# Shaping a nanobody against the Sog CHRD domain

The target was a CHRD domain of the dorsal-ventral patterning protein Sog from Drosophila melanogaster.

Target sequence: RDSAEPILLKRQEHTDAQNPHAVGMAWMSIDNECNLHYEVTLNGVPAQDLQLYLEEKPIEAIGAPVTRKLLEEFNGSYLEGFFLSMPSAELIKLEMSVCYLEVHSKHSKQLLLRGKLKSTKV

Starting nanobody, numbered sequentially rather than by an antibody scheme: DVQLVESGGGLVQPGGSLRLSCAASGFTFGDSVFGWFRQAPGKEREFIGAILWSKGSTFYAISEKGRFTISRDNSKNTLYLQMNSLRPEDTAVYYCAKSDERQGSSTSNYDYWGQGTLVTVSS

Predicted starting complex, target first:
Amino acid sequence: RDSAEPILLKRQEHTDAQNPHAVGMAWMSIDNECNLHYEVTLNGVPAQDLQLYLEEKPIEAIGAPVTRKLLEEFNGSYLEGFFLSMPSAELIKLEMSVCYLEVHSKHSKQLLLRGKLKSTKV
Amino acid sequence: DVQLVESGGGLVQPGGSLRLSCAASGFTFGDSVFGWFRQAPGKEREFIGAILWSKGSTFYAISEKGRFTISRDNSKNTLYLQMNSLRPEDTAVYYCAKSDERQGSSTSNYDYWGQGTLVTVSS
């Protein structure tokens, strides 16, 4: 991905003693056709039963924070994904929000890694 | 219900081309994403790319490297995977799949799967 700086996904301190060295990197971009693309690389997390979420916290107090599930379940230490032809209203919401990418364990429902999206500069 | 049937697989020489088809029936529109996956012997199912049926927007796995093209024909309810410059490592069973959402690069994103068509690339 050419246009986005990587996002560091960090272990949330004191939330997961079973994965003390967990870390990740993510890339996210939107192209000229409003297709959202993302990649995630993980290390030190279980290779199975992971979920990927996007949390949107509006910059202004217009609405409640929204958590969107990007991947219901994935396995392995690398994944990529997309959302094709994102509606303009949804893109505007992303631009008006502080966004975080989150990796969760489906089994324990525990938040394993979280990182703040730097592309708020749109 | 949704039914997906792949066809067009077979034996092809390295450097050759092959077009796979996926006949789709029983689906209801427009906001569906259809994906192509492949599974080589002893490996996990690998995402190739996807197409949004309504607009024809596509996304390809970065590892694909531009040799494959996904398209669809609304009049025939058929998806295609055009494969060019085939290599022995492209040998696999190829599957088409359907998701009810506008996203899906993981097998868990897809609710409906075809039975697969075998592609063998060998000299």
């Amino acid at each position: 991905r050419d246009s986005a700086e990587p996002i560091l996904l960090k272990r949330q301190e004191h939330t997961d003693a079973q994965n003390p060295h967990a870390v990740g990197m993510a890339w996210m971009s939107i192209d000229n056709e409003c297709n959202l693309h993302y990649e995630v690389t993980l290390n030190g997390v279980p290779a199975q039963d992971l979920q990927l979420y996007l949390e949107e916290k509006p910059i202004e107090a217009i609405g409640a924070p929204v958590t969107r599930k990007l991947l219901e379940e994935f396995n392995g230490s690398y994944l990529e994904g997309f959302f094709l032809s994102m509606p303009s209203a949804e893109l505007i919401k992303l631009e008006m929000s502080v966004c975080y990418l989150e990796v969760h364990s489906k089994h324990s429902k525990q938040l394993l890694l979280r990182g703040k999206l730097k592309s708020t500069k749109v | 219900d949704v039914q997906l049937v792949e066809s067009g697989g077979g034996l092809v020489q390295p450097g050759g081309s092959l077009r796979l088809s996926c006949a789709a029936s029983g689906f209801t529109f427009g906001d569906s994403v259809f994906g192509w996956f492949r599974q080589a012997p002893g490996k996990e199912r690998e995402f190739i790319g996807a197409i949004l049926w309504s607009k024809g927007s596509t996304f390809y796995a970065i590892s694909e490297k531009g040799r494959f093209t996904i398209s669809r024909d609304n009049s025939k309810n058929t998806l295609y995977l055009q494969m060019n410059s085939l290599r022995p490592e492209d040998t696999a069973v190829y599957y088409c799949a359907k998701s009810d959402e506008r996203q899906g690069s993981s097998t868990s994103n897809y609710d409906y799967w075809g039975q697969g068509t075998l592609v063998t690339v060998s000299s």

Nothing was measured in a lab, so every structure and every effect on binding is a computational prediction.

## CDR2 and the far end of CDR3

Round 1 combined S57L in CDR2 with S105Y and S108N in CDR3, and ranked worse than the starting design, which remained the reference, the best design so far. Binder S105 had hydrogen-bonded to the backbone of target E80, while S57 lay at the fringe of target N35 and L84, and S108 grazed target E73. Tyrosine may have been too bulky at 105, but the variant could not be placed reliably enough to tell.

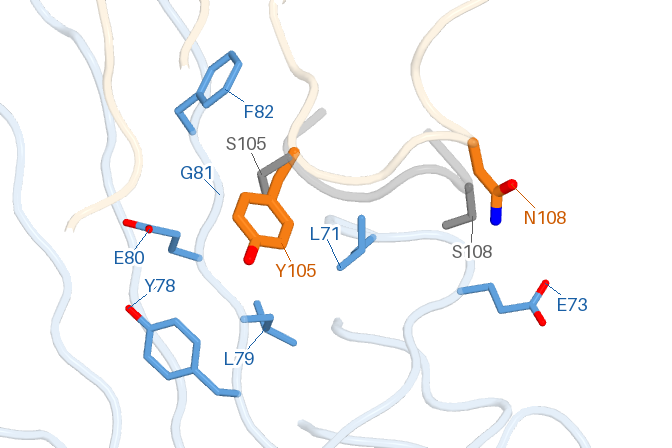
Binder S105Y and S108N near target E73, E80 and F82, with old side chains in gray, new ones in orange and target residues in blue. Each close-up shows one of several predicted models, with close polar atoms joined by dashes; the text counts only contacts that most of the models share.

Round 2 tried K55S in CDR2 with G104V and S108R in CDR3. The set was predicted to be damaging and was dropped. Binder K55 had rested against target S85 and hydrogen-bonded to it, whereas G104 and S108 only brushed target F82 and E73, respectively. Serine lacks lysine's reach and valine restricts a loop more than glycine, though an uncertain binding pose left both explanations speculative.

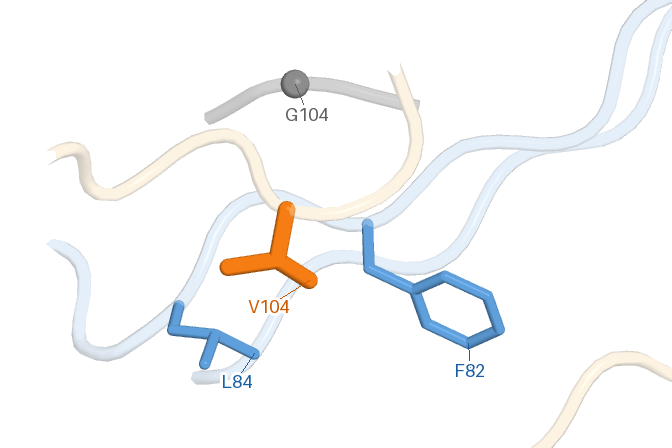
Binder G104V beside target F82 and L84.

In round 3, the CDR3 mutations S108F and Y110L were predicted to be tolerated, with no real gain, so the reference stayed. The original side chains had only skimmed target E73 and F82, respectively, so there may have been little to lose. This variant also lacked a dependable pose.

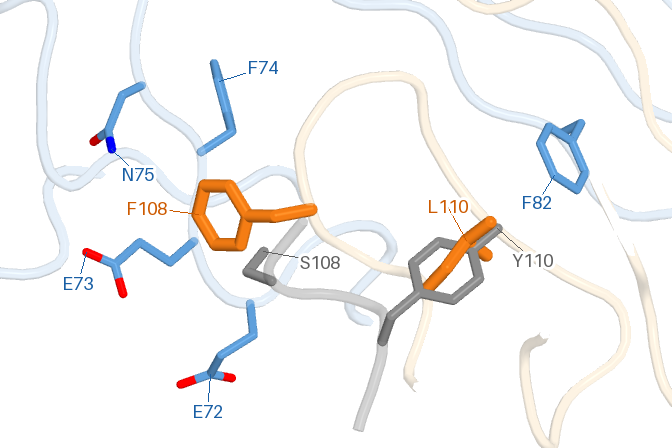
Binder S108F and Y110L near target E72, E73, F74 and F82.

## CDR1 and the center of CDR3

Round 4 brought F29S and V33L into CDR1 and Q103Y into CDR3. It ranked far better and became the reference. Binder Q103 had hydrogen-bonded to the backbone of target L70 and leaned on target F83. Tyrosine gave up that bond but spread across target K69, L70, L71 and F83, a largely nonpolar patch suited to an aromatic ring. Binder position 33 stayed against target F82, and position 29 had no lasting contact before or after. The broader packing was a plausible source of the gain, although no mutation was tested alone.

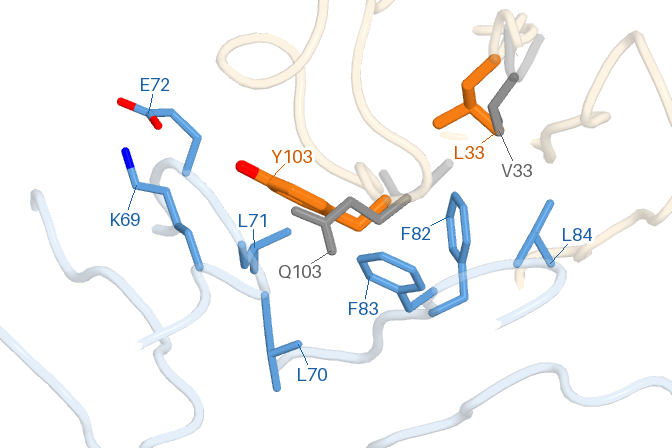
Binder Q103Y and V33L with target K69, L70, L71, F82 and F83.

Round 5 changed CDR3 through Y103R, S105T and N109R, a combination that was expected to enhance affinity and was carried forward. Binder R103 settled against target F82 and F83. Binder T105 kept serine's hydrogen bond to the target E80 backbone and, with its extra methyl group, also met target F82. Where binder N109 had hardly reached the target, arginine hydrogen-bonded to the backbone of target L70 and L71 and formed a salt bridge with E72. Binder R102 also gained packing against target L84. The loop seemed to profit from matching an acidic side chain while covering nearby hydrophobic ones.

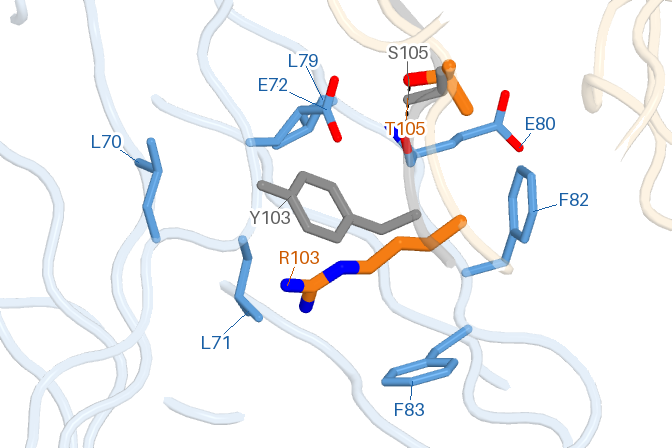
Binder Y103R and S105T near target L71, E80, F82 and F83.

Round 6, with S29L and L33V in CDR1 and D100K in CDR3, ranked about the same and was not kept. Binder positions 29 and 100 had no persistent contacts in either form, and valine at 33 met target F82 as leucine had. Elsewhere, binder R102 gained a hydrogen bond to target S85 while binder S57 lost its packing against target L84, changes that may have offset each other.

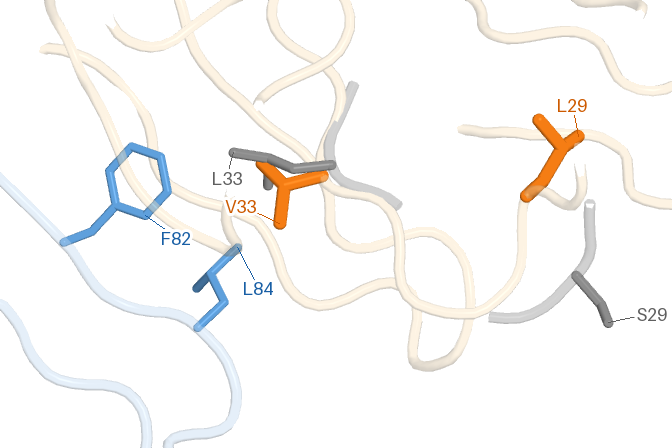
Binder L33V and S29L, with target F82 and L84.

Round 7 paired S32Y with L33V in CDR1 and ranked slightly better, making it the new reference. Neither serine nor tyrosine at binder position 32 engaged the target steadily, and position 33 still lay against target F82. Binder R102 lost its packing against target L84. These contacts did not explain the small gain.

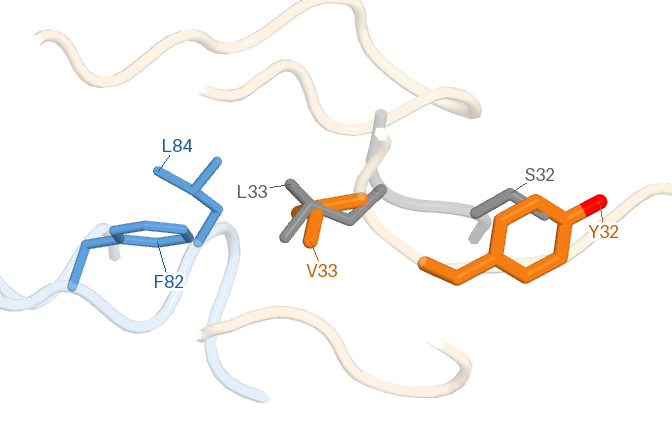
Binder L33V and S32Y, with target F82 and L84.

## The CDR3 arginines and the CDR2 flank

In round 8, the CDR3 mutations R102K, R103W and R109W were predicted to be severely damaging and were discarded. Binder R102 had lain against target F83 and P87, paired backbone to backbone with L84 and hydrogen-bonded to the S85 backbone. Binder R103 had covered target F82 and F83, and binder R109 had held the salt bridge to target E72. Lysine keeps the charge but lacks arginine's flat, hydrogen-bonding head, and tryptophan cannot form a salt bridge. Either loss could have mattered, but no trustworthy pose emerged.

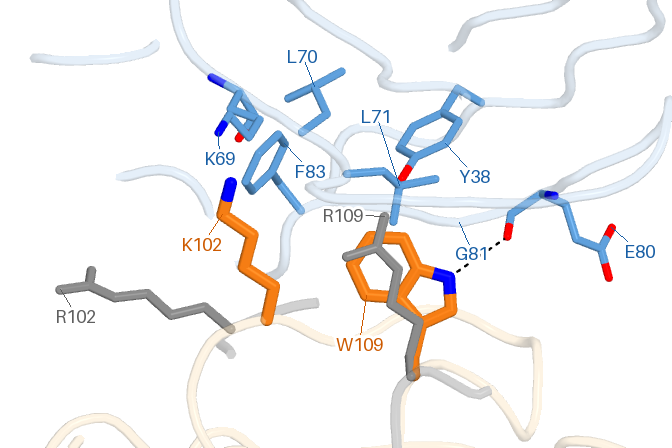
Binder R102K and R109W near target L70, L71, E80 and F83, with the old binder laid onto the new pose.

Round 9 tested V33L in CDR1 with S57G and F59Y in CDR2. It ranked worse, and the reference held. Binder Y59 kept phenylalanine's packing against target H37 and F82, reached L84 and hydrogen-bonded to E80, but binder G57 almost lost touch with target L84. Binder L33 still met target F82, while binder A50 and R103 slipped off that ring and R102 left target P87. New packing against target E39, L71 and E72 apparently did not compensate.

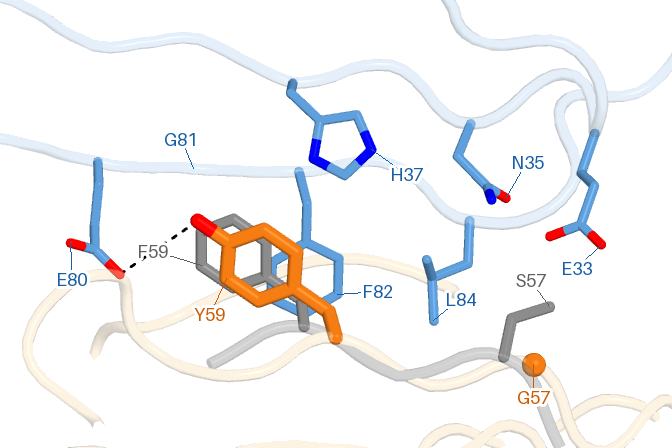
Binder F59Y and S57G with target H37, E80, F82 and L84.

Round 10 combined F34M in CDR1 with S99A and R109N in CDR3. The set was expected to reduce affinity sharply and was rejected. Binder F34 and S99 had made no stable target contacts, whereas R109 had engaged target L70, L71 and E72. The new pose was unreliable, but a short, neutral asparagine could not have kept the salt bridge.

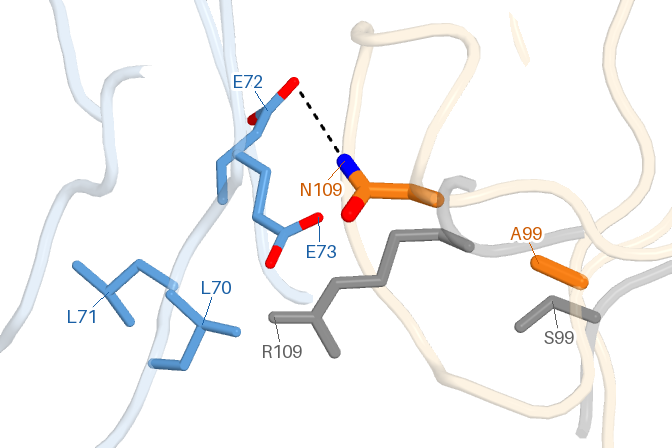
Binder R109N and S99A near target L70, L71, E72 and E73.

In round 11, F34M in CDR1 and D100K in CDR3 were predicted to be tolerated, leaving the reference unchanged. Neither position held a steady contact before or after. Packing against target L84 passed from binder S57 to R102, and binder R109 lost its salt bridge to target E72. That loss carried no evident cost, suggesting that the arginine's value went beyond charge pairing.

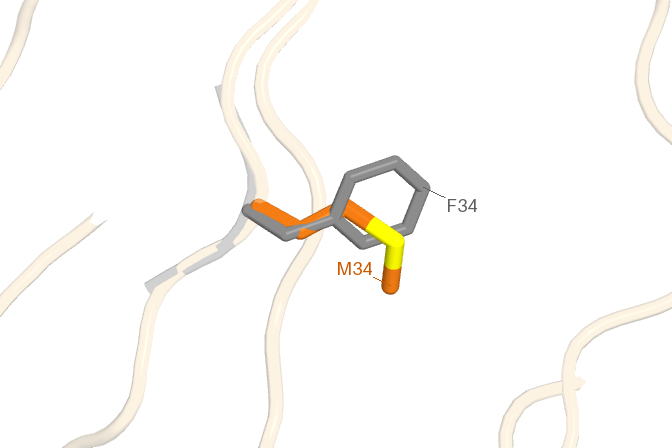
Binder F34M, with no target residue close enough to be drawn.

## The loops around the target's strands

Round 12 placed R103Y, G104L and S106Y in CDR3, ranked far worse and was set aside. The nanobody shifted on the target. Binder Y103 kept target F83 but left F82 for R68 and L70. Binder L104, replacing a glycine with only glancing contacts, engaged target Y38 and F82. Binder Y106 traded serine's hydrogen bonds with target E72 for contacts with H37 and E80 through F82. Meanwhile, binder V33 moved from target F82 to L84, and binder K55 lost its bond to target S85. The added bulk probably forced a poorer arrangement, even though Y103 had belonged to a favorable set in round 4.

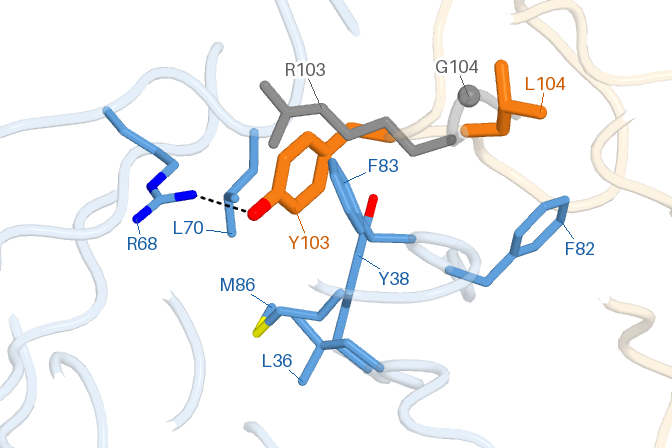
Binder R103Y and G104L with target Y38, R68, L70, F82 and F83.

Round 13 tried S29L in CDR1 with S99A in CDR3 and ranked level with the reference, which was retained. Neither site had a lasting target contact in either form, though binder R102 regained packing against target L84. With S99A and F34M each tolerated in other company, R109N became the likeliest cause of the drop in round 10.

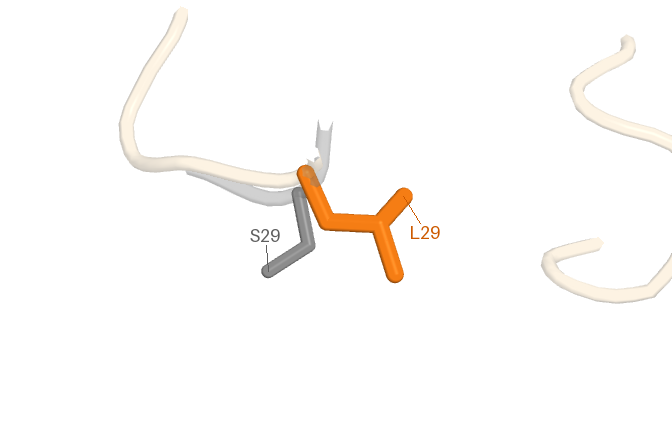
Binder S29L, with no target residue near enough to be shown.

Round 14 joined S57N in CDR2 to R103S and S106R in CDR3. It was predicted to be advantageous and became the reference. Binder N57 stayed against target L84 and added hydrogen bonds to target N35 and the E33 backbone, a natural role for an amide. Binder S103 kept contact with target F83 but let go of F82. Binder R106 exchanged serine's bonds to target E72 for packing along E72 and F74 and a hydrogen bond to the E73 backbone, while binder R109 also settled against target E72. Longer polar side chains at 57 and 106 may have outweighed the smaller footprint at 103.

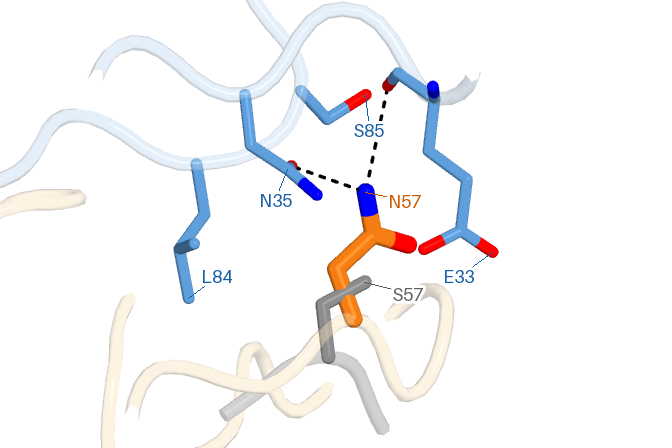
Binder S57N with target E33, N35, L84 and S85.

## The whole interface

The round 14 design was the best overall and ranked far better than the start, with moderate confidence in its predicted interface. It carried F29S, S32Y, S57N, Q103S, S105T, S106R and N109R.

Final sequence: DVQLVESGGGLVQPGGSLRLSCAASGFTSGDYVFGWFRQAPGKEREFIGAILWSKGNTFYAISEKGRFTISRDNSKNTLYLQMNSLRPEDTAVYYCAKSDERSGTRTSRYDYWGQGTLVTVSS

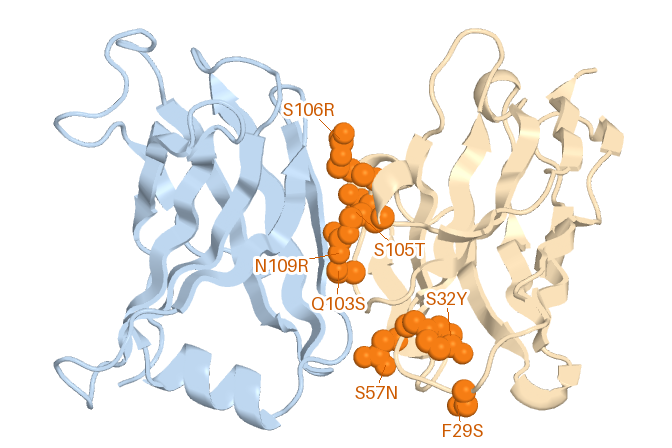
The final complex, with the target in pale blue, the binder in pale orange and side chains that differ from the start as orange spheres.

The predictions favored a binder that covered the target's hydrophobic F82, F83 and L84. Nonpolar binder residues V33, F47, A50 and F59 surrounded target F82, binder L52 covered target L84, and binder I62 met target E39 and E80. Binder R102 lay against target F83 and bonded to the adjoining backbone, while position 103 accepted varied side chains that kept touching that ring.

Around this core, the predictions preferred polar binder side chains of suitable reach: lysine retained at 55, asparagine at 57, a compact threonine at 105, and arginines at 106 and 109 beside target E72. Binder positions 29, 34, 99 and 100 appeared permissive. Because mutations always came in groups, each preference remained an inference. On that basis, the changes to avoid were replacing R109, shortening the side chains at 55 or 57, and crowding positions 103 to 106 with several bulky hydrophobic or aromatic residues at once.